The starting design was a nanobody of 116 residues, modelled against the bacterial ribosomal protein S18 acetylase RimI. All structures and outcomes here are computed predictions and may not reflect real binding.

Target sequence: MITTWFLQYQGPIQLLPILPENCLLMEATVASPELSQFLFTAVGNHWQWFSRLSWDYQQWLSYLSNESVRTWVLYQRGTPAGFIELNYHADSQQGPSVELKFFGLLPAFTGQGLGPKLLQAAIALGQQWLTGSTPDTIAGTSANVWVHTCSDDHPAALPTYQKAGFVIYRTSKDPADTPDNYAEAALCREYIYSRLAYFK

Starting nanobody: EVQLVESGGGLVQAGGSLGLSCSASGLILSRNPNGWYRQAPGKQREFVARIVPPGRTFYADTVKGRFTISRDNAKNTVYLQMNSLKPEDTAVYYCSSLLFTGKTYWGQGTLVTVSS

Predicted structure:
Amino acid sequence: MITTWFLQYQGPIQLLPILPENCLLMEATVASPELSQFLFTAVGNHWQWFSRLSWDYQQWLSYLSNESVRTWVLYQRGTPAGFIELNYHADSQQGPSVELKFFGLLPAFTGQGLGPKLLQAAIALGQQWLTGSTPDTIAGTSANVWVHTCSDDHPAALPTYQKAGFVIYRTSKDPADTPDNYAEAALCREYIYSRLAYFK
Amino acid sequence: EVQLVESGGGLVQAGGSLGLSCSASGLILSRNPNGWYRQAPGKQREFVARIVPPGRTFYADTVKGRFTISRDNAKNTVYLQMNSLKPEDTAVYYCSSLLFTGKTYWGQGTLVTVSS
Repeated sequence: MITTWFLQYQGPIQLLPILPENCLLMEATVASPELSQFLFTAVGNHWQWFSRLSWDYQQWLSYLSNESVRTWVLYQRGTPAGFIELNYHADSQQGPSVELKFFGLLPAFTGQGLGPKLLQAAIALGQQWLTGSTPDTIAGTSANVWVHTCSDDHPAALPTYQKAGFVIYRTSKDPADTPDNYAEAALCREYIYSRLAYFK
Repeated sequence: EVQLVESGGGLVQAGGSLGLSCSASGLILSRNPNGWYRQAPGKQREFVARIVPPGRTFYADTVKGRFTISRDNAKNTVYLQMNSLKPEDTAVYYCSSLLFTGKTYWGQGTLVTVSS
């Protein structure tokens, strides 16, 4: 049984964070399967992200070339330290929304307080994407930023979102009736690093 | 360096129409929110219209139904079509682009004068 929680941000309007002097957050505006596969696997290995491990170059390129998919990379001292991926949804019934698809830090960059700043940035960027305004000018404007996580993700994922002001608005439960996908995706980190080092 | 350059301002009679354009260099307009603001003499700069990726638009109540914001991605240009102009629309019109860093770039402004 796989439980999936869908959470909507209900906290205060977020400002972009003040980053340490040696940090830079930049959008990756060129669709780069190499960059995104690296970030997904290097960060996701710590967070048990399995959903894209089987993607080939063309699947990555097709996904990243969509204008609804945007990626920001956090650098510390010129080195990739983490990333944010946001997805825009133009759902007609409830208006547009932005999904926080993935975010996180590479393991070497954890423990410095960068995680909360990166999550703050993701929320602020999503709100800005939906309203076209800075946080100080969007009072009274609705902005739906949301995230989902499941029972097979890292156990810290759900509490991290809840602590940041995300509130569960929907829960789904599905049978684990694709065990070959889960078994393959749950293969150890060694297999992931083998594929990362050999990117076709 | 980032530059936003407005054009199309001028003198027009009430009830008339005028089209403004804003060309950008040094940034990609289609990846950022873009807007038009205006400032009449002695007044604060006020919001007029905004377009956000991939194309959702917002308008001030005072211009809804008369003004249309649009964007041409191939020309990296944002437009403001102003119809049914009124003397109270007289202002310097500024183009803006809001970057993901929170920084807003502004053009130099173009004067629109609506005579009655």

Residues are numbered sequentially along each chain, not by an antibody scheme. All three binding loops touched the target. In CDR1, R31 formed a salt bridge with target E27, and P33 rested on target G132. In CDR2, R50 hydrogen-bonded to the target backbone at T131 and G132, while P53, P54, R56 and F58 lay against target W129, Y88, P96 and T131, respectively. In CDR3, L98 met target S133 and T134, and F100 covered the hydrophobic target residues W72 and L125. This design was the first baseline, meaning the best design so far, from which each variant was made and against which it was judged.

Predicted binding strength for the R56F variant seemed lower than for the baseline. The CDR2 arginine had leaned on target P96, and with phenylalanine the nanobody could not be placed reliably. Aromatic rings often pack well on proline, but this site may have preferred a flexible, polar side chain.

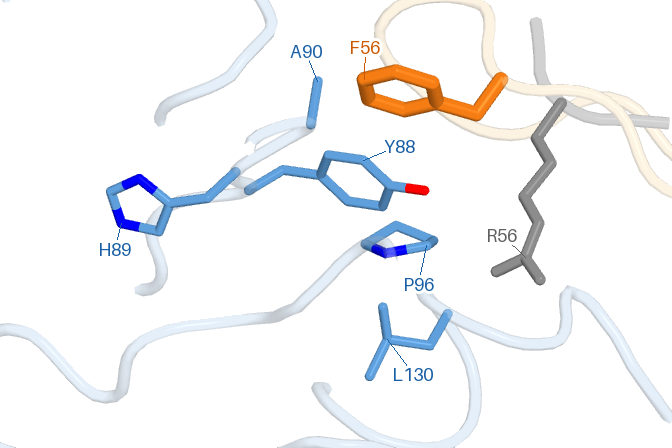
R56F near target Y88, P96 and L130, with the old side chain in gray, the new one in orange and target residues in blue. These views use one predicted model apiece and draw its polar contacts as dashes; the text goes by what most predictions agree on, which may be fewer bonds.

Against the target, the P53R variant was predicted to perform worse than the baseline. P53 had packed against target W129 and shared a backbone hydrogen bond with it, whereas the variant had no dependable binding mode. Trading a compact, rigid ring for a long, charged chain probably disturbed the shape or fit of CDR2.

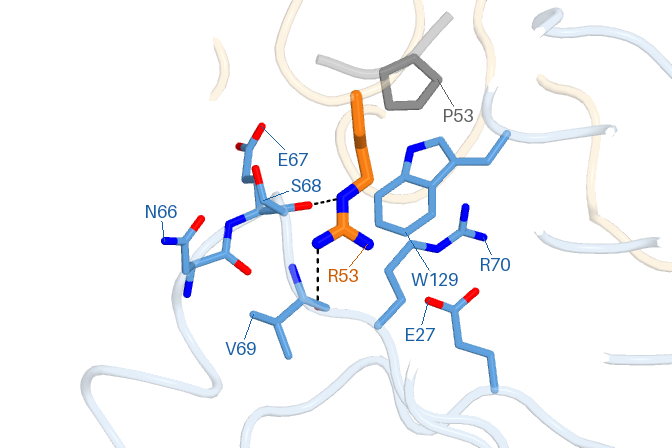
P53R with target residues including E67, R70 and W129.

Basically, V52D+F58I+F100Y pushed predicted binding downward. Binder V52 had only grazed target W129, T131 and G132, while F58 had rested on target T131 and F100 on target W72 and L125. The variant added a charge, removed a ring and brought a hydroxyl to a hydrophobic patch. Its placement was uncertain, and any of these changes could have been responsible.

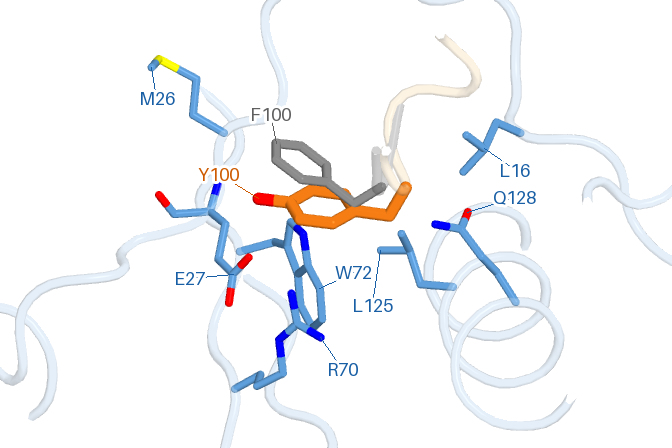
F100Y, with the variant laid onto the earlier pose, near target R70, W72 and L125.

The R56F+L98M+L99F variant seemed weaker than the baseline in computed binding strength. In CDR3, L98 had contacted target S133 and T134, and L99 had brushed target Q128. No trustworthy arrangement emerged for their replacements. Since R56F had already been unfavorable alone, this result said little about the CDR3 mutations.

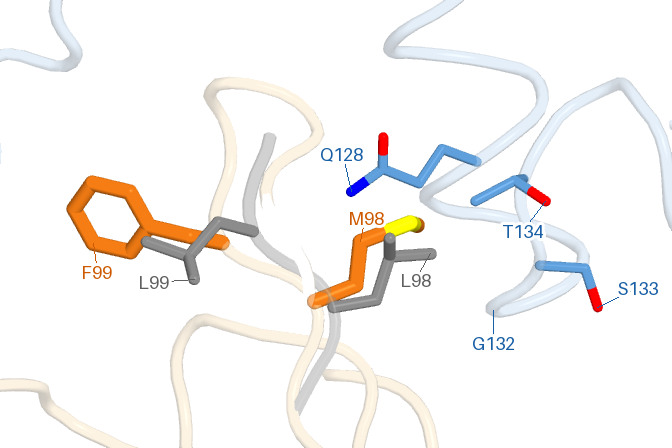
L98M and L99F, superimposed on the earlier pose, near target Q128, S133 and T134.

The P33D+P54L+F58L variant performed worse than the baseline in the prediction. The original residues had touched target G132, Y88 and T131, respectively, and the new contacts could not be established. Proline restricts the backbone, so removing one from both CDR1 and CDR2 may have loosened the loops, although losing the F58 ring could also have mattered.

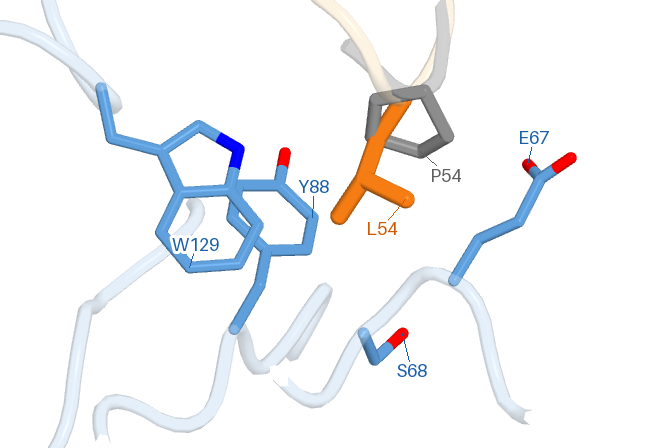
P54L, overlaid on the earlier pose, beside target E67, Y88 and W129.

In short, R31Y+P54I+R56S drove expected binding down, leaving no well-defined complex. Besides pairing with target E27, binder R31 had touched target T29 and made a backbone hydrogen bond with target R70. Tyrosine would remove the repulsion between those two arginines, but also the salt bridge. The accompanying mutations altered residues facing target Y88 and P96, so the cause remained open.

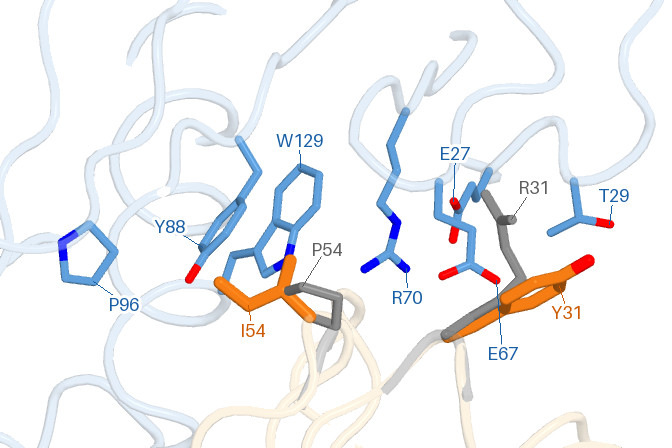
R31Y and P54I, laid onto the earlier pose, with target E27, R70, Y88 and W129.

Modelled binding strength for R31V+V52Y+P53N appeared lower than for the baseline. This variant gave up the charge that paired with target E27, enlarged a residue at the edge of the contact and replaced the proline on target W129. Its position on the target was too uncertain to separate these effects.

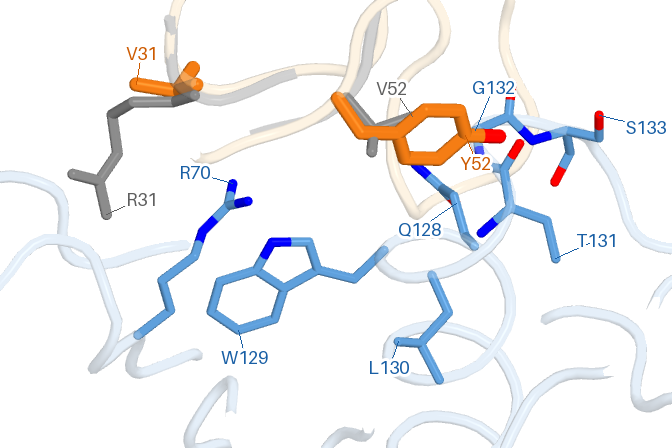
R31V and V52Y, superimposed on the earlier pose, near target R70, W129 and T131.

Against the target, L98M alone was expected to fare worse than the baseline. Leucine had sat against target S133 and T134, while methionine gave no reliable placement. Both are hydrophobic and similar in size, so the cost may have come from methionine's shape or flexibility. The starting design remained the baseline.

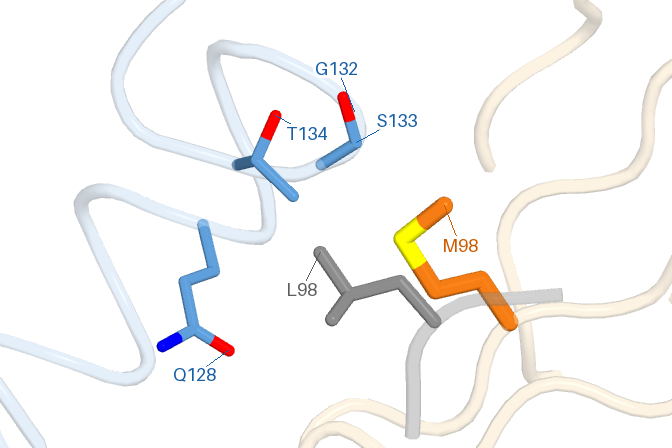
L98M beside target Q128, G132, S133 and T134.

Basically, P54F pushed predicted binding sharply upward. Proline had touched only target Y88, whereas phenylalanine reached target E67 and W129 as well. Nearby, binder V52 settled against target L130 and T131. Some contacts disappeared: binder R31 left target T29, P53 lost its backbone hydrogen bond with target W129, and L98 left target S133. A ring spanning two aromatic target residues apparently outweighed those losses, and P54F became part of the baseline.

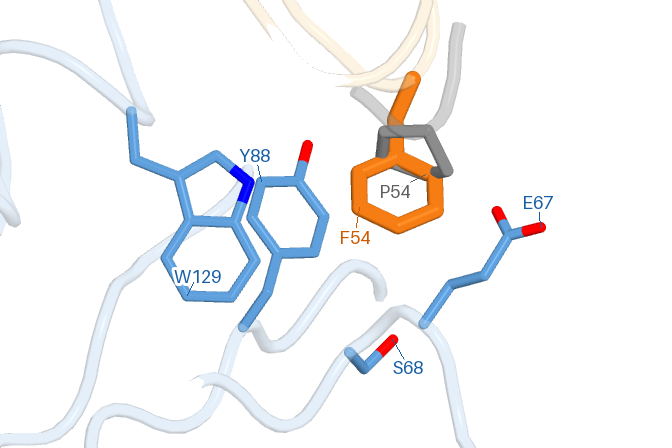
P54F among target E67, S68, Y88 and W129.

Computed binding strength for the F100V variant seemed lower than for this new baseline. F100 had by now been contacting target R70, W72, L125 and W129, of which valine kept only W72 and L125. Binder R31, P33 and F54 gained contacts with target T29, Q128 and S68, respectively, but these apparently could not replace the reach of the ring.

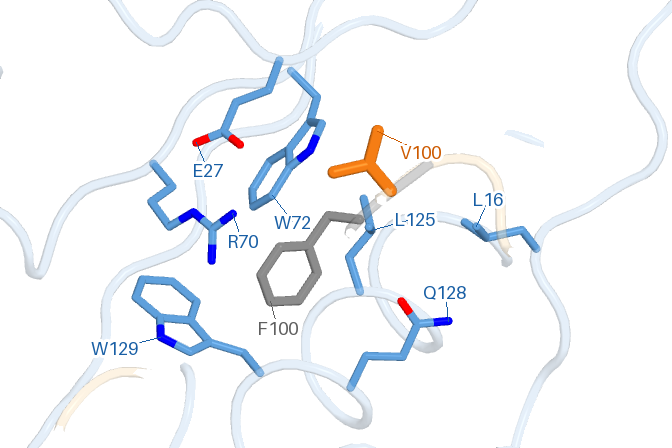
F100V with target R70, W72, L125 and W129.

The L98V variant was predicted to perform worse against the target than the baseline. Leucine had come to rest on target Q128, which the shorter valine scarcely reached. Binder P33 picked up a contact with that glutamine, yet the result suggested that position 98 needed enough length to meet the surface itself.

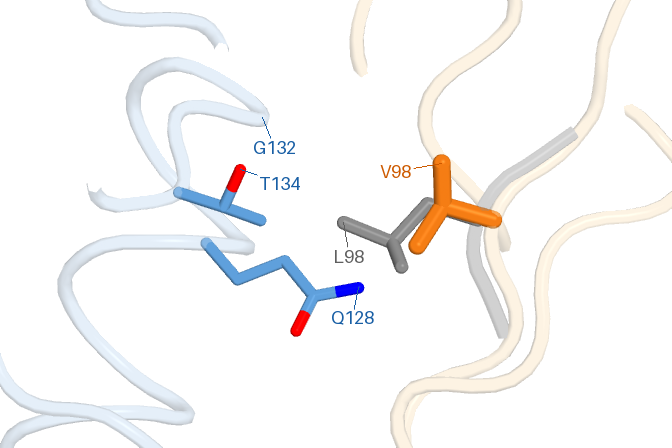
L98V near target Q128, G132 and T134.

Put simply, F54W sent modelled binding steeply downward. Phenylalanine had fitted against target E67, Y88 and W129, but with tryptophan no convincing complex formed. Aromatic character alone was evidently insufficient, and the larger double ring may have exceeded the available space.

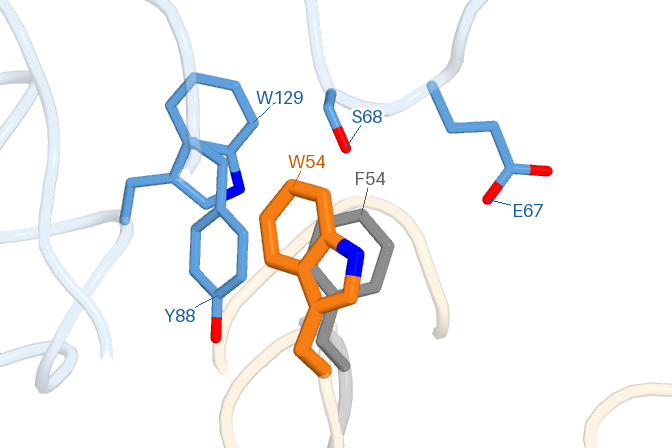
F54W, overlaid on the earlier pose, among target E67, Y88 and W129.

Predicted binding strength for the R50W variant seemed far lower than for the baseline. The arginine had hydrogen-bonded to the target backbone at T131 and G132, and also to target T137. With tryptophan, the nanobody's placement became unreliable. Arginine offers several hydrogen-bond donors on a flexible stem, an arrangement that a rigid indole probably could not reproduce along this target loop.

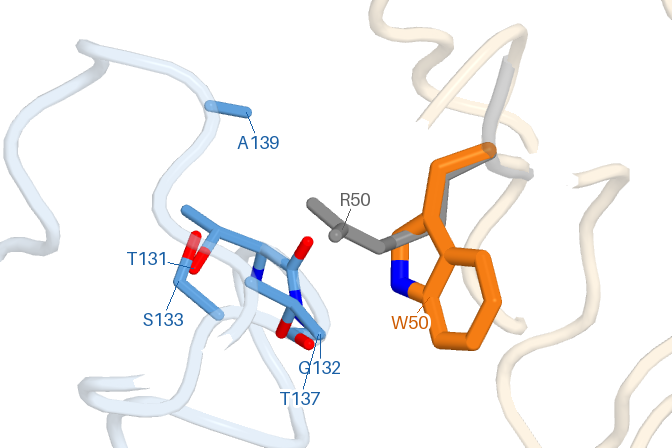
R50W, laid onto the earlier pose, beside target T131, G132 and T137.

Against the target, P53V+F54A+L98V was computed to perform far worse than the baseline, with no settled binding mode. Alanine removed the ring that had spanned target E67, Y88 and W129, a plausible source of the loss. However, binder P53 had also touched target W129, and L98V had been unfavorable alone. The baseline still carried only P54F.

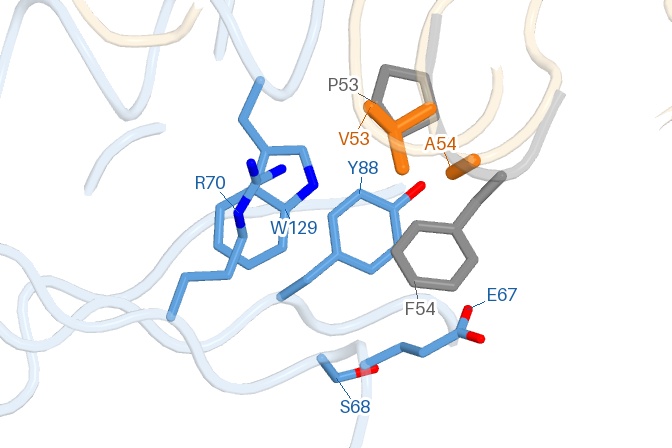
F54A and P53V, superimposed on the earlier pose, near target E67, Y88 and W129.

Basically, I28T+S30R+L98Y pushed expected binding upward. In CDR1, position 28 made no lasting target contact before or after, but R30 formed a salt bridge with target E67 where serine had lacked a steady partner. In CDR3, Y98 kept leucine's packing on target Q128, added a hydrogen bond to it and reached target T134 and P135. Both the charge pair and the longer, polar ring plausibly helped, though neither was tested alone. All three mutations were carried forward.

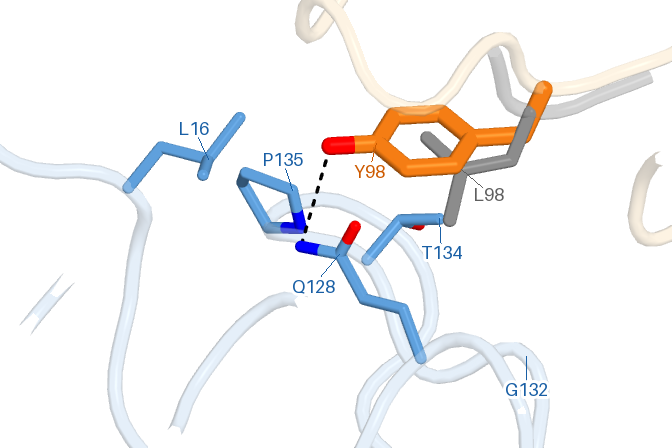
L98Y with target Q128, T134 and P135.

Modelled binding strength for the G102T variant seemed higher than for that baseline. The CDR3 glycine had just skimmed target L16, and threonine made no steady contact itself. Instead, its binder neighbor T101 gained packing against target L16 and L25 and a hydrogen bond to the L25 backbone. Threonine permits fewer backbone shapes than glycine, so it may have helped by positioning the loop. G102T joined the baseline.

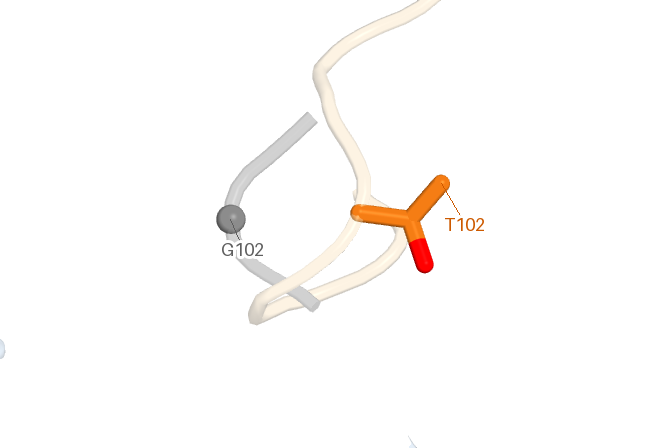
G102T, with the old binder laid onto the new pose and no target residue close enough to be drawn.

Against the target, the P33A variant was predicted to perform far worse than the baseline. Proline had rested on target G132, which alanine hardly reached. Binder R50 also lost its hydrogen bond to target T137, and T101 its packing on target L16, although R31 gained packing on target R70. These scattered changes suggested that the proline helped to seat the whole nanobody, and it was retained.

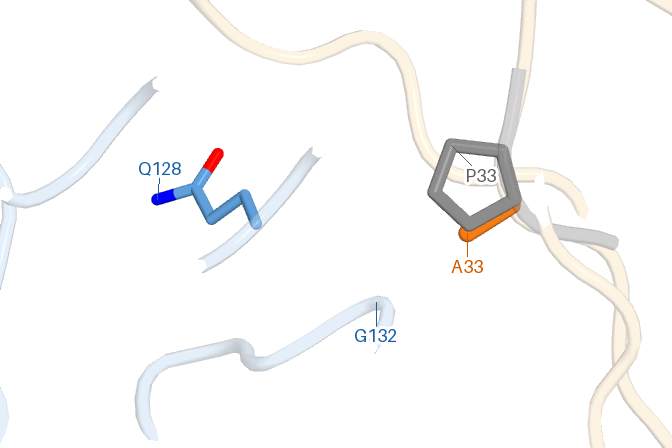
P33A beside target Q128 and G132.

The best design overall carried I28T+S30R+P54F+L98Y+G102T. It was predicted to bind far better than the starting design, and its interface was modelled with confidence.

Final nanobody: EVQLVESGGGLVQAGGSLGLSCSASGLTLRRNPNGWYRQAPGKQREFVARIVPFGRTFYADTVKGRFTISRDNAKNTVYLQMNSLKPEDTAVYYCSSYLFTTKTYWGQGTLVTVSS

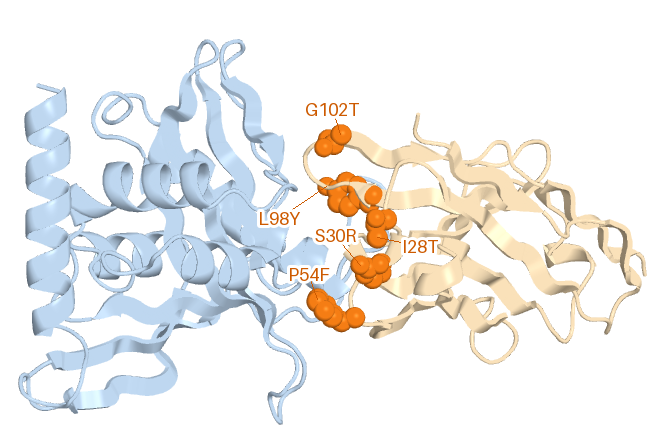
The whole final complex, with the target in pale blue, the binder in pale orange and the side chains that differ from the start as orange spheres.

Taken together, the predictions favored a binder with aromatic rings around target W129: F54 toward target E67 and Y88, and F100 toward target W72 and L125. They also favored polar side chains that reached matching partners. Binder R50 hydrogen-bonded along the target loop from T131 to T137, R30 and R31 paired with target E67 and E27, and Y98 engaged target Q128, although the evidence for those last three came from combined mutations. Loop shape appeared to matter too, with proline preferred at binder positions 33 and 53, and threonine at 102 beside the contacting T101.

The predictions argued against enlarging binder position 54 to tryptophan, shrinking 98 or 100 to valine, placing methionine at 98, or exchanging R50 and R56 for the aromatic residues tried. What they favored was a ring of the right size at each hydrophobic patch, flanked by charged and hydrogen-bonding side chains on well-supported loops.